# Mutating a nanobody against a YceI family protein

The target is a YceI family protein from Deefgea: MMFRSLIAASLLLIGSHAIAAQSLNTAKSQLNFTFKQMNTPVDGNFKNFTAKINFNPAKPETAKAEIIVDLASIDVGGPDGNGEAKKKAWFDIASNPKATFTATSVKALGGGQFETKGKLMIKGVSHDVAGKMTAKTVGNDLLLEGSIPVLRLQYKIGDGVWADTGTVADEVIVKYKLLLTGKAD

The starting nanobody, numbered sequentially along its chain: QVQLQESGGGLVQAGGSLRLSCAASGRTISNYFVGWYRQAPGKEREFVATILPSGGADYADSVKGRFTISRDNAKNTVYLQMNSLKPEDTAVYYCAANLKPNPFLVKSTSLSGAYWGQGTQVTVSS

Modelled complex:
């Protein structure tokens, strides 16, 4: 008399769903800014930054983003200006080499638009910032475009004679294009 | 078009004082960023001081506390008061005027679109 043991092996398909990993295409992404001196636009950018972003446009409330900016990568039009921007009166990169943005919420506004909110830390000081963003599918990728107004004096960027808002405006518009590859969770 | 003429240079003993003038003609320079620069023999031109249209002033570290830049808009003239002069201050001093420079370039020795004077010699003997 032989025992017939039926072991039902429940294959739990433990989701070998590769956790979708969105990653930043750095070569096709941009982090720009503009401000006014005496009502005249001045432009700059940061060439080196990293991002950890998980963003599903259908579920914006689940969004996560952390962006880390290498402030030494600032470009304001040449070596002299780039050198000045790194000094104590401006970004003070010797003491504060990085800026960080951490998203706190993303909210759909309709029409493919989103409100983004987060905390921006520069020069050891953190403040809440908010802006508008669009998300657009480009082939298999997701292009995020948006802007965030930033008040530079909250971070002590441009002190001394440069704190005069009649000379250099307090408001700086950060404009970004972030190309994400892969899929959100 | 702006023309700039420096004056007030000369020979002075260490510890002495000089006042340089930068007189402008052609246009009023009251809305210009005006700077003083210097070039010693065999050396690159370097920033010394700047005055903003607002009247705010900024200085190279090597001259802070010894030099004062000022502006007299009625005379269309910018001054550099140089006190406690050192032999290391020996150079040709140039003024430059720029209308709306990028704020990061105000101290640059390569100011695009700036008007330059022809310079005045300052010699500080020991």
């Amino acid at each position: 008399m032989m025992f017939r043991s039926l072991i039902a092996a429940s294959l739990l398909l433990i989701g070998s769903h590769a956790i979708a990993a969105q990653s930043l295409n750095t070569a096709k992404s941009q982090l720009n800014f503009t401000f006014k001196q005496m009502n005249t636009p001045v432009d700059g950018n940061f060439k080196n930054f990293t991002a950890k972003i998980n963003f599903n446009p259908a579920k914006p409330e689940t969004a996560k983003a952390e962006i880390i900016v290498d402030l030494a990568s600032i470009d304001v039009g040449g070596p002299d200006g780039n050198g000045e921007a790194k000094k104590k009166a401006w970004f003070d990169i010797a003491s504060n080499p990085k800026a960080t943005f951490t998203a706190t919420s993303v909210k759909a506004l309709g029409g493919g638009q989103f409100e983004t909110k987060g905390k921006l830390m520069i020069k050891g000081v953190s403040h809440d910032v908010a802006g508008k963003m669009t998300a657009k599918t480009v082939g298999n990728d997701l292009l995020l475009e948006g802007s965030i107004p930033v008040l530079r004096l909250q971070y002590k960027i441009g002190d001394g004679v440069w704190a005069d808002t009649g000379t250099v405006a307090d408001e700086v518009i950060v404009k970004y294009k972030l190309l994400l590859t892969g899929k959100a969770d | 078009q702006v023309q700039l003429q420096e004056s007030g240079g000369g020979l002075v003993q260490a510890g002495g004082s000089l006042r340089l003038s930068c007189a402008a003609s052609g246009r009023t320079i009251s809305n210009y960023f005006v700077g003083w620069y210097r070039q010693a023999p065999g050396k690159e031109r370097e920033f010394v001081a700047t005055i903003l249209p607002s009247g705010g002033a900024d200085y190279a570290d090597s001259v802070k506390g010894r030099f004062t830049i000022s502006r007299d808009n009625a005379k269309n003239t910018v001054y550099l008061q140089m006190n406690s002069l050192k032999p290391e201050d020996t150079a040709v001093y140039y003024c430059a005027a720029n209308l709306k420079p990028n704020p990061f370039l105000v101290k640059s020795t390569s100011l695009s679109g700036a008007y330059w004077g022809q310079g005045t010699q300052v010699t500080v003997s020991s």

Every verdict on binding here, like every structure, comes from computation rather than measurement.

## F104Y

Replacing Phe104 in the nanobody's CDR3 loop with tyrosine gives a far poorer predicted binder. The original ring sits in a largely nonpolar pocket formed by the target's Phe35, Val76, Gly81, Ala85 and Trp90. The mutant cannot be placed reliably on the target, so its contacts are unknown.

Tyrosine adds only a hydroxyl, but that group needs both room and a hydrogen-bond partner, and a pocket fitted closely to phenylalanine may offer neither. The starting design remains the incumbent, the best design so far and the base for the next mutation.

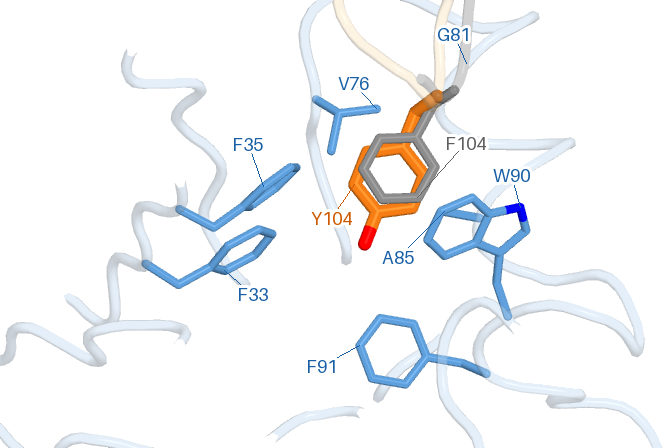
F104Y with the target's Phe35, Val76, Ala85 and Trp90, showing the old side chain in gray, the new one in orange and target residues in blue. Each close-up shows one of several predicted models, with close polar atoms joined by dashes; the text goes by what most predictions agree on, which may be fewer bonds.

## S54G

The S54G mutant, changed in CDR2, is a poorer predicted binder than the incumbent. The nanobody's Ser54 only grazes the target's Asp164 and Thr167, and glycine keeps just the faint contact with Asp164. So small a loss explains little. Glycine also makes a backbone more flexible, which may loosen the loop that holds the neighboring Leu52 and Pro53 against the target. Ser54 stays.

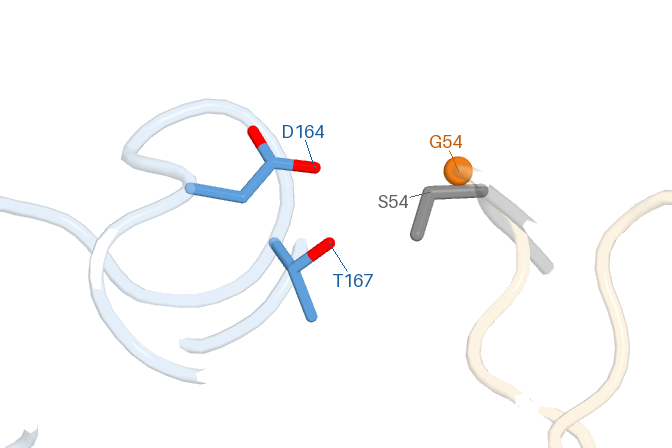
S54G beside the target's Asp164 and Thr167.

## P101H

With histidine in place of Pro101 in CDR3, the nanobody is about as good a predicted binder as before. Proline hydrogen-bonds through its backbone to the target's Gln37, whereas histidine rests against the target's Thr40 and hydrogen-bonds there instead. Further along the loop, the nanobody's Phe104 gains close contact with the target's Glu84, while Lys107 loses its packing against that residue. The exchanges appear to cancel out, and the incumbent keeps its proline.

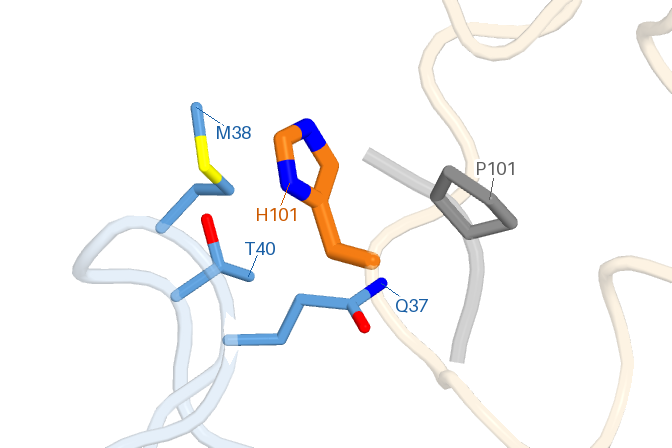
P101H with the target's Gln37, Met38 and Thr40.

## K100N

K100N, also in CDR3, makes a better predicted binder. Lys100 hydrogen-bonds to the target's Thr40 and to the backbone of its Met38. Asparagine keeps the bond to Thr40 and gives up the one to Met38. Packing against the target's Glu84 again passes from Lys107 to Phe104, although the same shift brought no net benefit with P101H.

The contacts alone do not account for the gain. One possibility is that a short, neutral amide reaches Thr40 at less cost than lysine, whose flexible chain must be held still and whose charge must shed some water. This mutant becomes the incumbent.

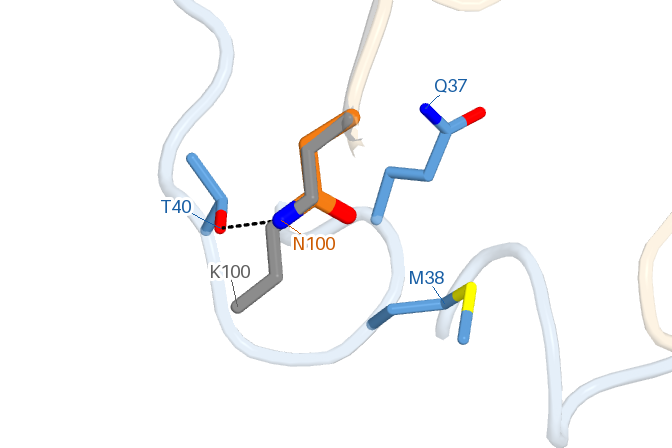
K100N next to the target's Gln37, Met38 and Thr40.

## F104M

A far poorer predicted binder results when methionine replaces Phe104 in the new incumbent. Methionine reaches the same target residues as the ring: Phe35, Val76, Gly81, Glu84, Ala85 and Trp90. The nanobody's Asn102 even picks up a contact with the target's Val42.

Having the same neighbors, however, does not mean fitting them equally well. A flat, rigid ring probably fills this pocket and meets its aromatic walls better than a slender, flexible chain does. The mutation is dropped.

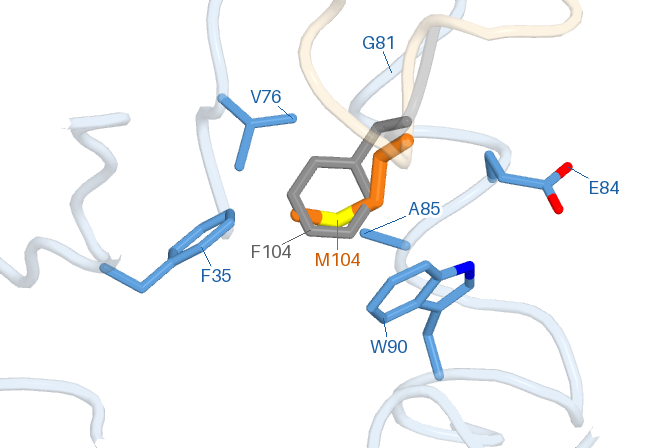
F104M among the target's Phe35, Val76, Gly81, Glu84, Ala85 and Trp90.

## K107A

Trimming Lys107 in CDR3 to alanine leaves a much poorer predicted binder. In the incumbent, the lysine's positive charge forms a salt bridge with Glu84 on a target helix. Alanine has neither the charge nor the reach for this. No trustworthy model of the mutant complex emerges, so the missing salt bridge is a likely cause that cannot be checked directly. Lys107 is retained.

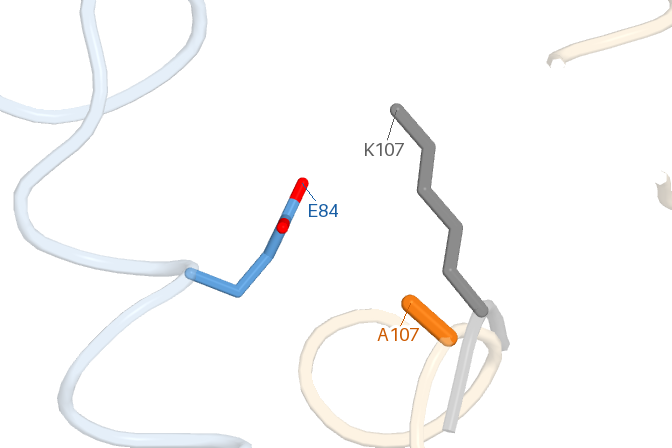
K107A and the target's Glu84.

## P103V

Swapping Pro103 in CDR3 for valine produces a better predicted binder. Proline nestles among the target's Phe35, Gln37, Val42, Trp90, Trp162 and Val168. Valine keeps all of these except Val42, and it adds a backbone hydrogen bond to Gln37.

Proline's ring ties up its backbone nitrogen, while valine has an NH free to donate a hydrogen bond and is still compact and hydrophobic. The gain plausibly comes from adding a polar link while preserving most of the nonpolar fit. The incumbent now carries K100N/P103V.

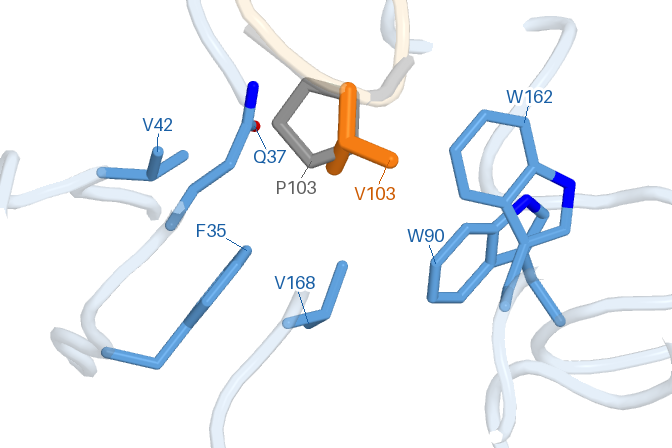
P103V surrounded by the target's Phe35, Gln37, Val42, Trp90, Trp162 and Val168.

## K107N

The K107N mutant is a far poorer predicted binder than this incumbent. Asparagine still lies against the target's Glu84 and hydrogen-bonds to it, but a neutral amide cannot reproduce lysine's salt bridge. Together with K107A, this suggests that contact with Glu84 is not enough, and that the position needs a positive charge, perhaps with lysine's length as well. The incumbent is unchanged.

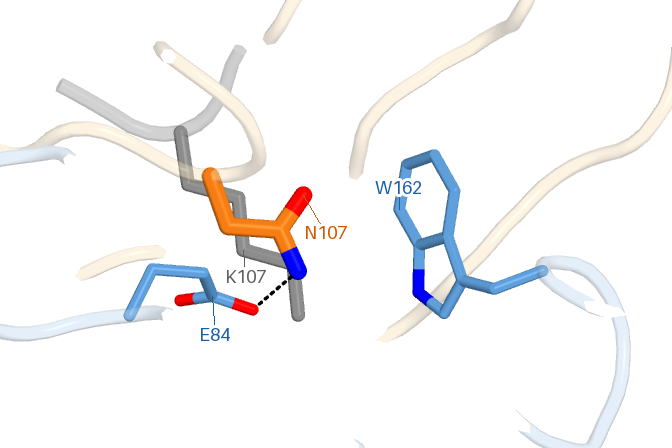
K107N with the target's Glu84 and Trp162.

## P101S

Serine at position 101 turns the incumbent into a much poorer predicted binder. Pro101 makes its backbone hydrogen bond to the target's Gln37, but the mutant's placement is too uncertain to say whether that bond survives. Proline may help hold CDR3 in shape. Histidine, tried in the starting design, perhaps made up for losing that rigidity through its contacts with Thr40, in a way the small serine cannot. Pro101 remains.

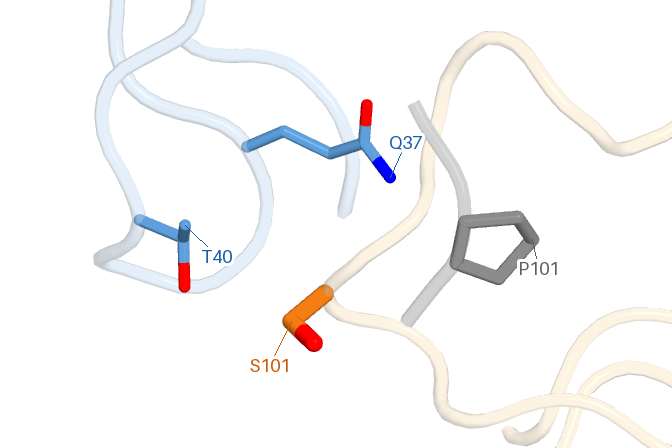
P101S laid onto the incumbent's pose, near the target's Gln37 and Thr40.

## S54Q

Back in CDR2, S54Q yields a far poorer predicted binder. Serine lies at the fringe of the interface, brushing the target's Asp164 and Thr167, and the glutamine mutant has no dependable modelled complex. Since both a smaller and a larger residue fare worse, serine may suit the local loop shape or the space available, though its light contacts do not reveal why. It is kept.

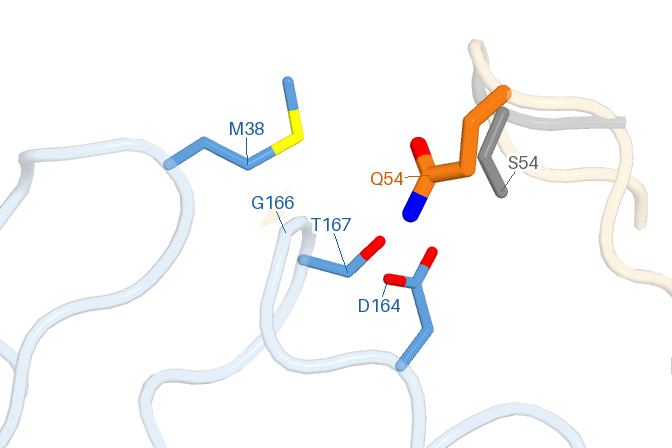
S54Q superimposed on the incumbent's pose, with the target's Met38, Asp164, Gly166 and Thr167.

## F104M alongside Val103

Made with valine now next door, F104M again gives a far poorer predicted binder. Methionine keeps the target's Val76, Gly81, Ala85 and Trp90 as neighbors but loses Phe35 and Glu84. The effect also spreads: the nanobody's Val103 parts from the target's Phe35, and its Phe33, in CDR1, parts from the target's Met38.

The same outcome in both backgrounds strengthens the inference that this pocket needs phenylalanine's shape as well as its hydrophobicity. Phe104 stays.

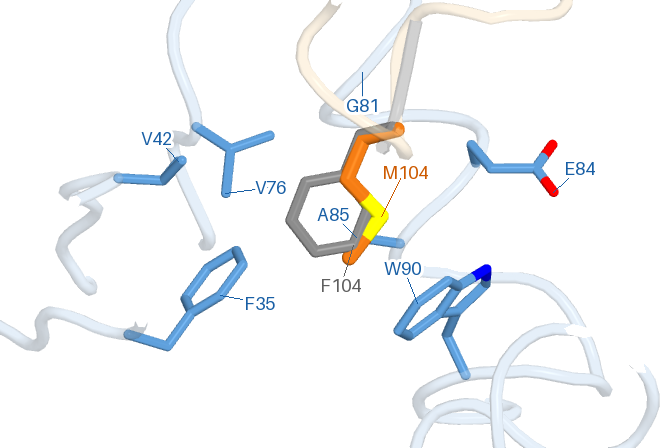
F104M in the Val103 background, with the target's Phe35, Val42, Val76, Glu84 and Trp90.

## G56S

Giving Gly56 in CDR2 a serine side chain makes the nanobody a much poorer predicted binder. Glycine has only a glancing contact with the target's Val161, and serine has an equally faint one with Met38. Meanwhile, the nanobody's Phe33 loses its contact with that methionine.

Glycine can adopt backbone angles that are costly for other residues, so serine may reshape the loop or shift how the nanobody sits. The mutation is not carried forward.

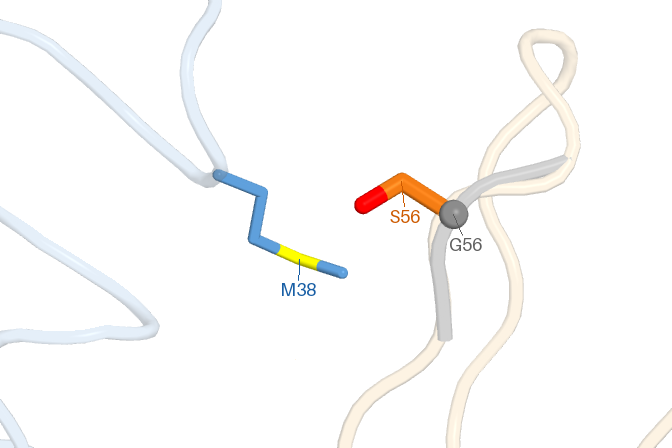
G56S near the target's Met38, with the incumbent laid onto the mutant's pose.

## P53D

P53D, in the same loop, is a far poorer predicted binder. The nanobody's Pro53 leans on the target's Met38, while the mutant settles into no convincing arrangement with the target. Aspartate would put a negative charge beside a nonpolar side chain and remove proline's restraint on the backbone, and either could contribute. The incumbent stands.

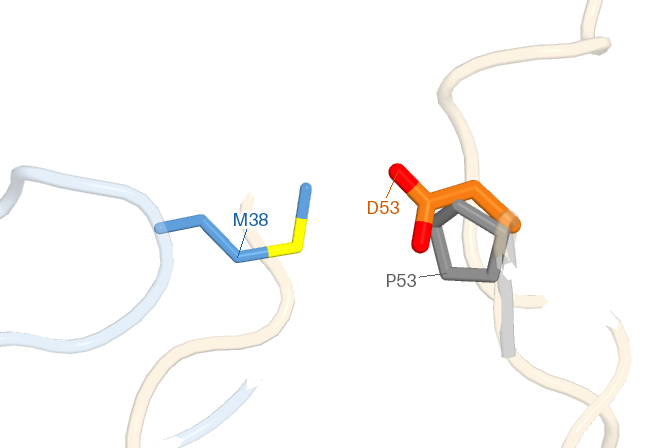
P53D overlaid on the incumbent's pose, beside the target's Met38.

## P53R

With arginine at position 53, the mutant is a poorer predicted binder, though the drop is smaller than with aspartate. Arginine maintains the contact with the target's Met38, presumably through the hydrocarbon stretch of its side chain. However, the nanobody's adjacent Leu52 loses contact with the target's Thr167, a hint that proline helps position its neighbors. Pro53 is retained.

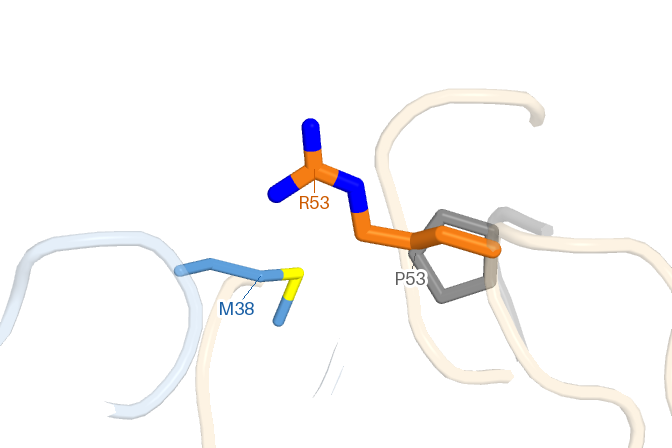
P53R and the target's Met38.

## P53A

Changing Pro53 to alanine results in a much poorer predicted binder. Proline's contact with the target's Met38 has no counterpart to examine, because the mutant cannot be positioned with any certainty. Alanine is uncharged, so charge alone cannot explain the losses at this position. A reading that fits alanine, aspartate and arginine is that proline supplies both loop shape and nonpolar contact, and that only arginine restores the contact. This mutation is also set aside.

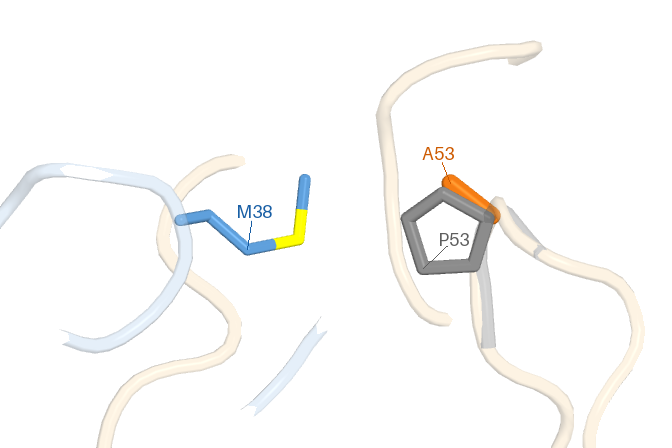
P53A placed on the incumbent's pose, next to the target's Met38.

## The final design: K100N/P103V

The best design overall carries K100N/P103V. It is a better predicted binder than the starting nanobody, and its interface is modelled with confidence.

Its sequence is: QVQLQESGGGLVQAGGSLRLSCAASGRTISNYFVGWYRQAPGKEREFVATILPSGGADYADSVKGRFTISRDNAKNTVYLQMNSLKPEDTAVYYCAANLNPNVFLVKSTSLSGAYWGQGTQVTVSS

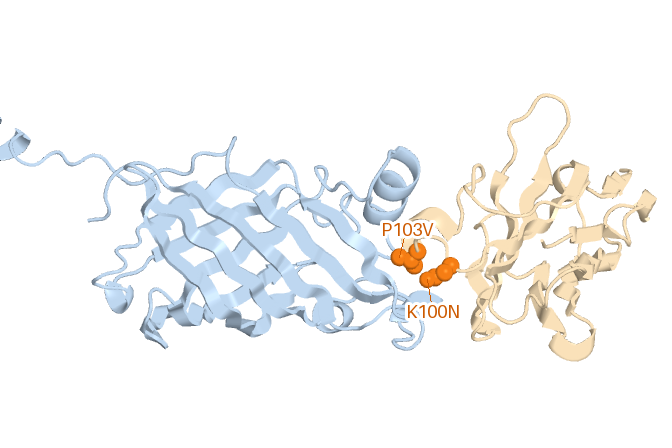
The whole final complex, with the target in pale blue, the nanobody in pale orange and the K100N/P103V side chains as orange spheres.

## What this target wants from a binder

The predictions favor a hydrophobic center in CDR3. At nanobody position 103, they prefer a compact valine that sits among the target's Phe35, Trp90, Trp162 and Val168 while its backbone bonds to Gln37. At 104, they prefer phenylalanine in the pocket lined by the target's Phe35, Val76, Ala85 and Trp90.

Around that center, they favor specific polar partners: a neutral Asn100 that hydrogen-bonds to the target's Gln37 and Thr40 in the final model, and a positive Lys107 paired with the target's Glu84. The nanobody's Phe33, Leu52 and Val106 also cover the target's Trp162, and its Leu105 and Ser108 meet Asp80, though no mutant tests these positions.

The changes to avoid, by these predictions, are tyrosine or methionine at 104, a neutral residue at 107 and serine at 101. The predictions also favor leaving Pro53, Ser54 and Gly56 in CDR2 alone: even where such residues hardly meet the target, they may shape the loop for those that do.